The target was a DUF2623 domain-containing protein from Enterobacterales, possibly a single domain of it.

Target sequence: MKNHFGDGILAGLQASTPQSMSDIRHYCDDYRRGYVCGYAHQRASLRGRQQAAFEAGQLCRRYGLMRDIVAEFFTDVSNPSLVAWFYAGYNQSP

Starting nanobody (VHH), numbered sequentially along the chain: DVQLVESGGGSVQAGGSLRLSCAASGRTFGIQVMAWFRQAPGKEREFVVAIALSNGDSSYADSVKGRFTISVDNAKDTVYLQMNSLKPEDTAVYYCAAFIRSLRGGRVREYWGLGTQVTVSS

No experimental measurements were used: all structures and binding effects are computational predictions.

The replacement of A to S at binder position 50 presumably made the nanobody far inferior to its template, the starting design. In CDR2, A50 had only grazed the target's helical residues L10 and L13; with serine, no reliable complex emerged. A hydroxyl may have been costly to bury beside two leucines, although such light contacts hardly explained so large an effect.

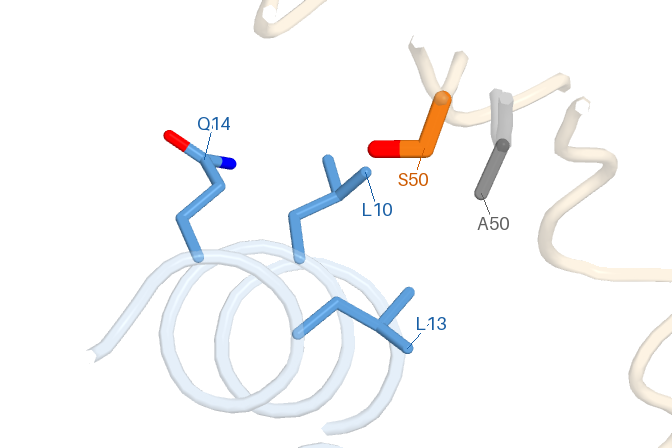
A to S at position 50 near target L10, L13 and Q14, with the old side chain gray, the new one orange and target residues blue, as in all close-ups. Only one of the repeated predictions is pictured each time, with dashes for its possible hydrogen bonds; the text goes by what most predictions agree on, which may be fewer bonds.

The design with I to P at position 51 had lower predicted affinity than the template. Either residue merely brushed target L10, but the binder shifted. Its F37, F47 and A50 gained packing against target L13, Q14 and L10, respectively, while S59 lost both its packing on L10 and its hydrogen bond to Q14. Proline probably distorted the CDR2 backbone, and it was not adopted.

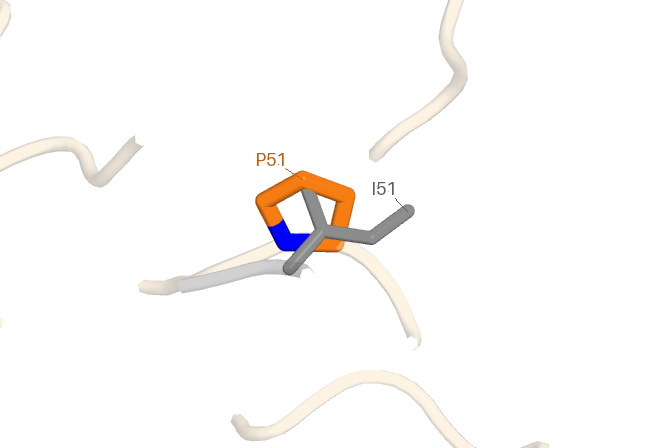
I to P at position 51, with the old binder laid onto the new pose and no target residue close enough to draw.

Relative to the template, A to W at position 50 together with E to Y at position 110 gave a much poorer predicted binder, with no dependable binding mode. In CDR3, E110 had hydrogen-bonded to target H41 and rested against F73. Tyrosine removed its carboxylate, while tryptophan added considerable bulk near target L10 and L13. Either could have been responsible.

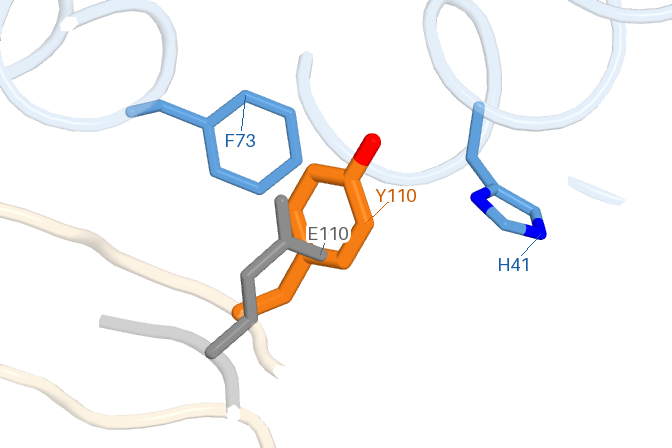
E to Y at position 110, with target H41 and F73.

When the binder underwent S to H at position 59 and V to L at position 108, its complex was expected to form far less readily than the template's. S59 had lain against target L10 and Q14, hydrogen-bonding to the latter, and V108 in CDR3 had packed against target F5 and F73. Both new side chains were larger and may have crowded these sites, but the model settled on no clear arrangement, and their effects could not be separated.

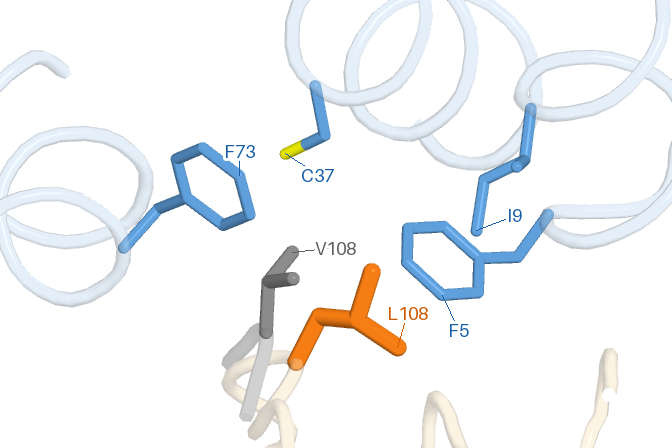
V to L at position 108, laid onto the template's pose, with target F5, I9, C37 and F73.

With A to Y at position 50 and N to I at position 55 installed, the binder was predicted to be greatly inferior to the template and could not be placed reliably. Tyrosine brought a large ring near the target's leucines, and isoleucine replaced a CDR2 amide at the edge of target D7 with a group unable to hydrogen-bond. Either was a plausible liability.

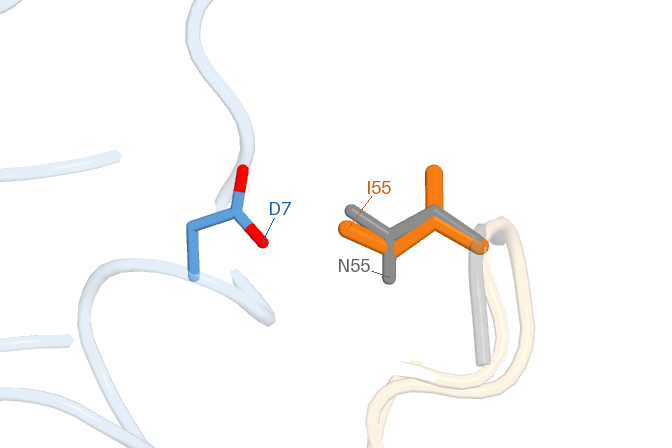
N to I at position 55, laid onto the template's pose, with target D7.

For binding the target, R to I at position 107 presumably left the design far behind the template. R107 in CDR3 had packed against target E72 and formed a salt bridge with it. Isoleucine offered neither the reach nor the charge, and no credible complex was obtained, suggesting that this ion pair helped to anchor the loop.

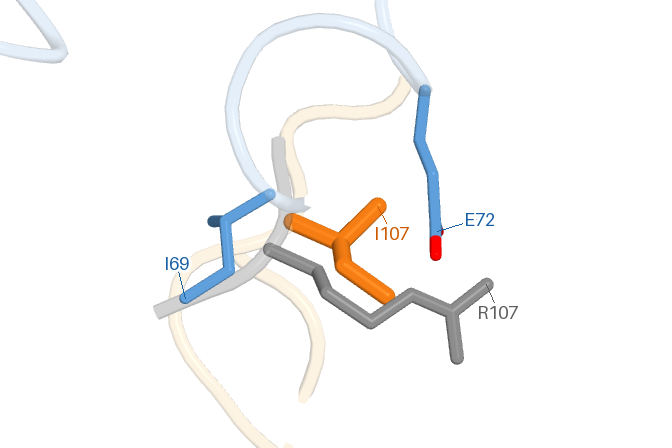
R to I at position 107, with target I69 and E72.

The design carrying S to G at position 54 had higher predicted affinity and became the template. S54 had made no lasting contact, and glycine only skimmed target M1. The gains lay beside it in CDR2: A52 now packed against target G6, and the backbone of L53 hydrogen-bonded to target N3. Glycine's conformational freedom probably let the loop settle against the start of the target chain.

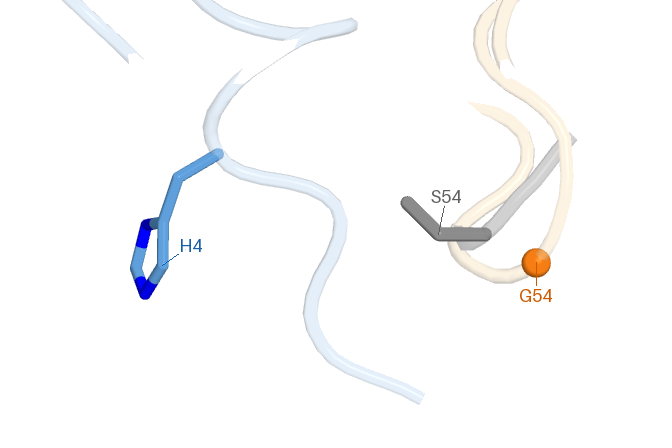
S to G at position 54, with target H4.

Compared with this template, A to V at position 50 plus V to F at position 108 made a much poorer binder in the prediction, which yielded no trustworthy complex. V108 had fitted among target F5, C37 and F73, where a phenyl ring may have been too large. The pairing left the cause open, but every design that replaced A50, whether with a polar, branched or aromatic residue, had fared badly, consistent with little spare room there.

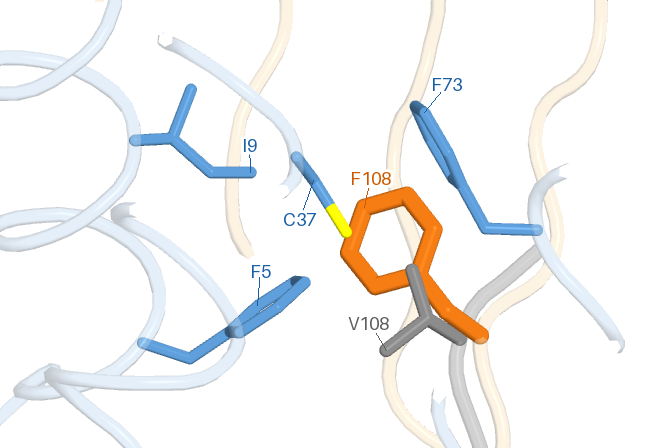
V to F at position 108, laid onto the template's pose, with target F5, I9, C37 and F73.

After V to W at position 33 and R to N at position 107, the complex was expected to form much less readily than the template's, and its geometry was unresolved. V33 in CDR1 had packed against target G6 and I9. A helical glycine lets a partner approach closely, probably too closely for an indole. Asparagine also gave up the charge that paired with target E72, so neither replacement could be singled out.

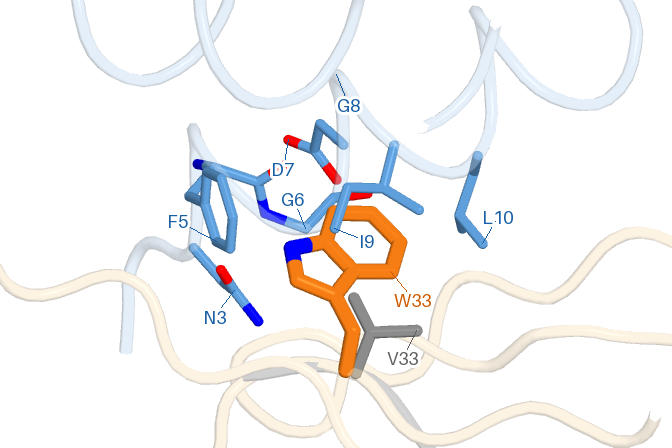
V to W at position 33, laid onto the template's pose, with target N3, F5, G6, D7, G8, I9 and L10.

With F to N at position 99 in place, the binder was predicted to fall far below the template. The ring of F99 in CDR3 had packed against target I9, H41 and F73, spanning separate stretches of helix. A small polar amide was presumably unable to fill this largely nonpolar site, and no convincing binding mode remained.

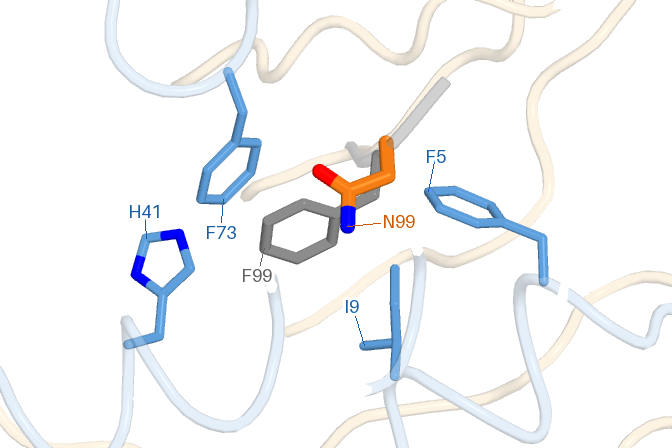
F to N at position 99, laid onto the template's pose, with target F5, I9, H41 and F73.

In binding terms, G to P at position 54 presumably made the design far inferior to the template. The light touch on target M1 vanished, as did the hydrogen bond from binder N55 to target D7 and the packing of E44 on target S45. Binder Q32 exchanged packing on target N3 for a hydrogen bond, and V33 and F47 gained contacts with target L10 and Q14, without compensating. Together with the serine result, this suggested that the loop needed a backbone conformation most accessible to glycine.

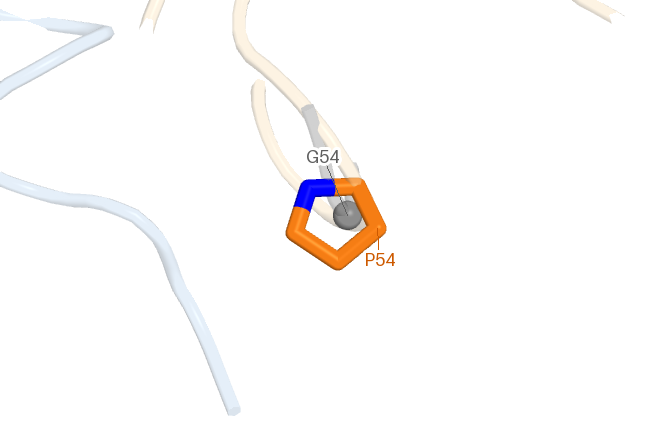
G to P at position 54, with no target residue close enough to draw.

For F to M at position 99, computed affinity was lower than the template's. Methionine still reached target I9 and H41 but missed F73, and binder R101 and V108 lost their packing on target D30 and C37. The penalty was smaller than with asparagine, suggesting that hydrophobicity supplied part of what the site required and the broad aromatic ring supplied the rest.

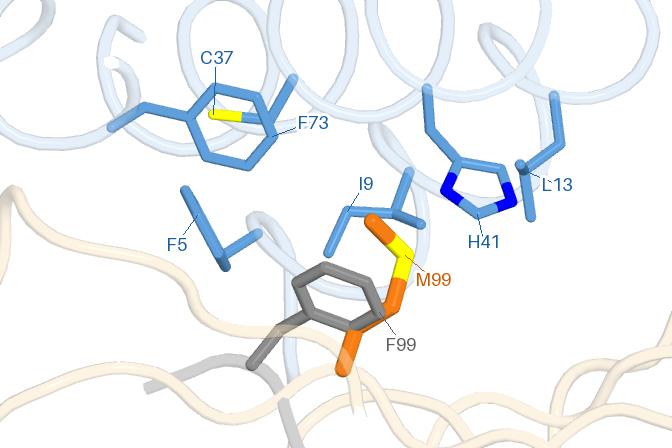
F to M at position 99, with target F5, I9, L13, C37, H41 and F73.

Relative to the template, G to D at position 106 produced a poorer predicted binder. This CDR3 glycine had lightly touched target R33 and I69. Aspartate formed no salt bridge with R33, lying instead at the fringe of I69 and the like-charged E72. Binder F99, R101 and V108 lost packing on target F73, D30 and C37, respectively, so repulsion or reduced flexibility may have unsettled the loop.

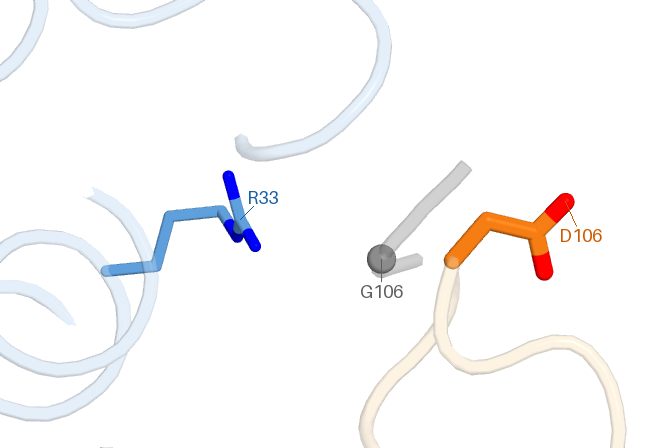
G to D at position 106, with target R33.

When the binder underwent L to R at position 53 and S to T at position 58, its complex was expected to form more readily, and this design became the template. Both CDR2 positions kept their roles: a backbone hydrogen bond to target N3 at 53 and marginal contact with target L10 at 58. Binder V33 gained packing on L10, but A52, N55 and V108 lost their interactions with target G6, D7 and C37. The contacts did not explain the gain, and neither replacement could be credited alone.

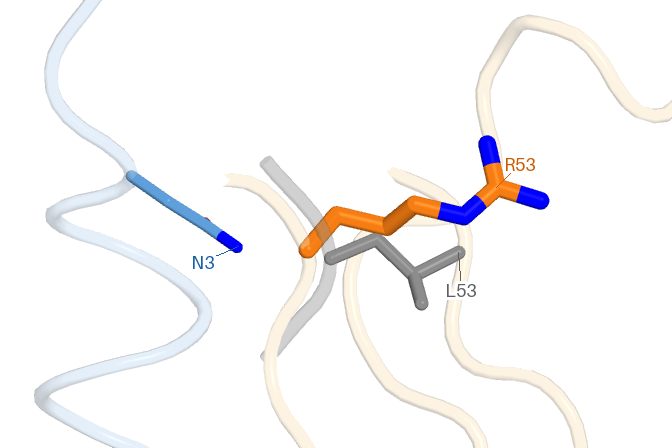
L to R at position 53, with target N3.

With R to F at position 101 and R to T at position 109 installed, the design was predicted to bind far worse than the template and lacked a well-defined complex. R101 had packed against target F5 and D30 and formed a salt bridge with D30, while R109 had formed one with target E72. Removing both CDR3 charges probably left these acids without partners, though the share of each was unknown.

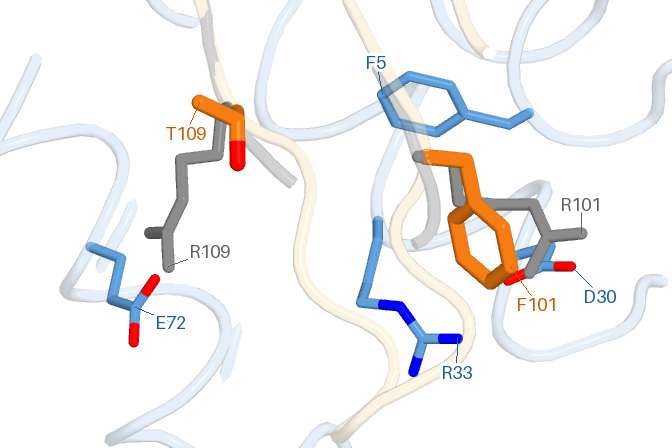
R to F at position 101 and R to T at position 109, laid onto the template's pose, with target F5, D30, R33 and E72.

The combination of T to H at position 58 and S to D at position 59 presumably made binding far inferior to the template's, with no placement that could be trusted. Histidine added bulk at the margin of target L10. Aspartate put a charge where serine had packed on that leucine and hydrogen-bonded to target Q14. Both designs that replaced S59 had fared badly, although each carried a second replacement.

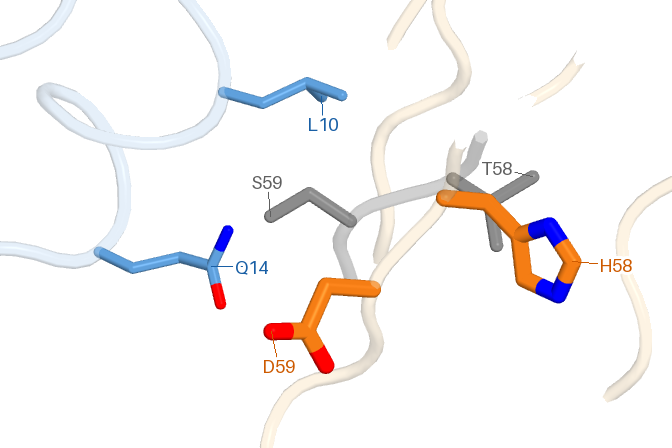
T to H at position 58 and S to D at position 59, with target L10 and Q14.

The design with D to N at position 57 showed higher computed affinity and was taken as the template. D57 in CDR2 had sat close to target D7, placing two negative charges together. Asparagine, similar in size but neutral, hydrogen-bonded to D7 instead, and binder A52, N55 and V108 recovered their interactions with target G6, D7 and C37. Turning a repulsion into an attraction was the likely source of the gain.

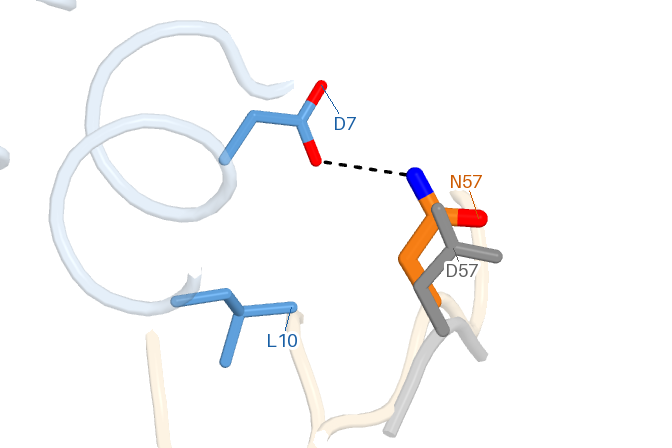
D to N at position 57, with target D7 and L10.

Against that template, N to V at position 57 gave a poorer predicted binder and was not retained. Valine packed on target L10 but gave up the hydrogen bond to D7, and a new backbone hydrogen bond from binder G106 to target R33 did not make up the difference. Since valine was also neutral, asparagine's advantage apparently included its ability to donate a hydrogen bond.

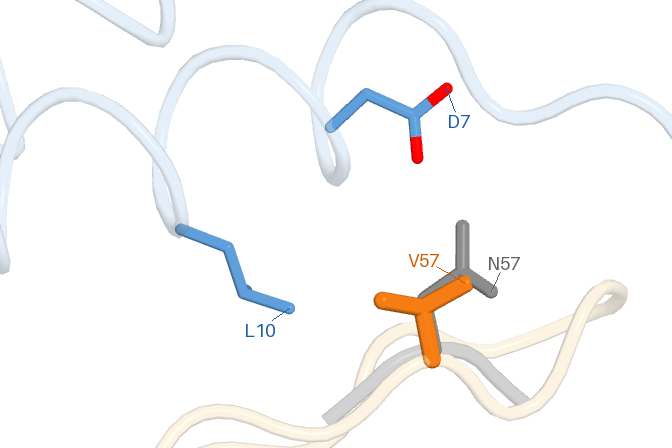
N to V at position 57, with target D7 and L10.

The best design overall carried L to R at position 53, S to G at position 54, D to N at position 57 and S to T at position 58, all in CDR2. It was predicted to bind far better than the starting nanobody, with a confidently modelled interface.

Final sequence: DVQLVESGGGSVQAGGSLRLSCAASGRTFGIQVMAWFRQAPGKEREFVVAIARGNGNTSYADSVKGRFTISVDNAKDTVYLQMNSLKPEDTAVYYCAAFIRSLRGGRVREYWGLGTQVTVSS

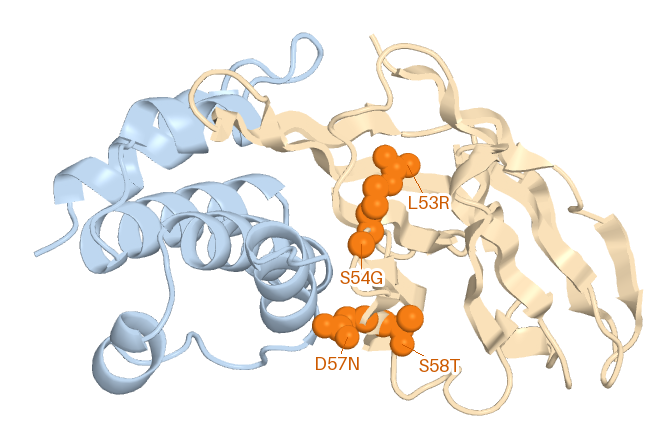
The whole final complex, with the target pale blue, the binder pale orange and side chains that differ from the start as orange spheres.

The predictions favored a closely fitted nonpolar core: an aromatic ring at binder position 99 against target I9, H41 and F73, flanked by compact V33 and V108, with alanine at 50. Around this core they favored keeping positive charge in CDR3, where R107 and R109 paired with target E72 and R101 with target D30. In CDR2 they favored glycine at 54, a neutral hydrogen-bond donor at 57 facing target D7 alongside N55, and small polar S59 at target Q14. Binder F37, E110 and W112 met target H41, and F47 covered target L13. The support for keeping positions 33, 55, 59, 101 and 108 to 110 unchanged came only from contacts and paired replacements. The features to avoid, by these predictions, were acidic side chains near target D7 or E72, proline at binder position 51 or 54, loss of the F99 ring or the R107 charge, and probably extra bulk where small residues already lay against the target's helices.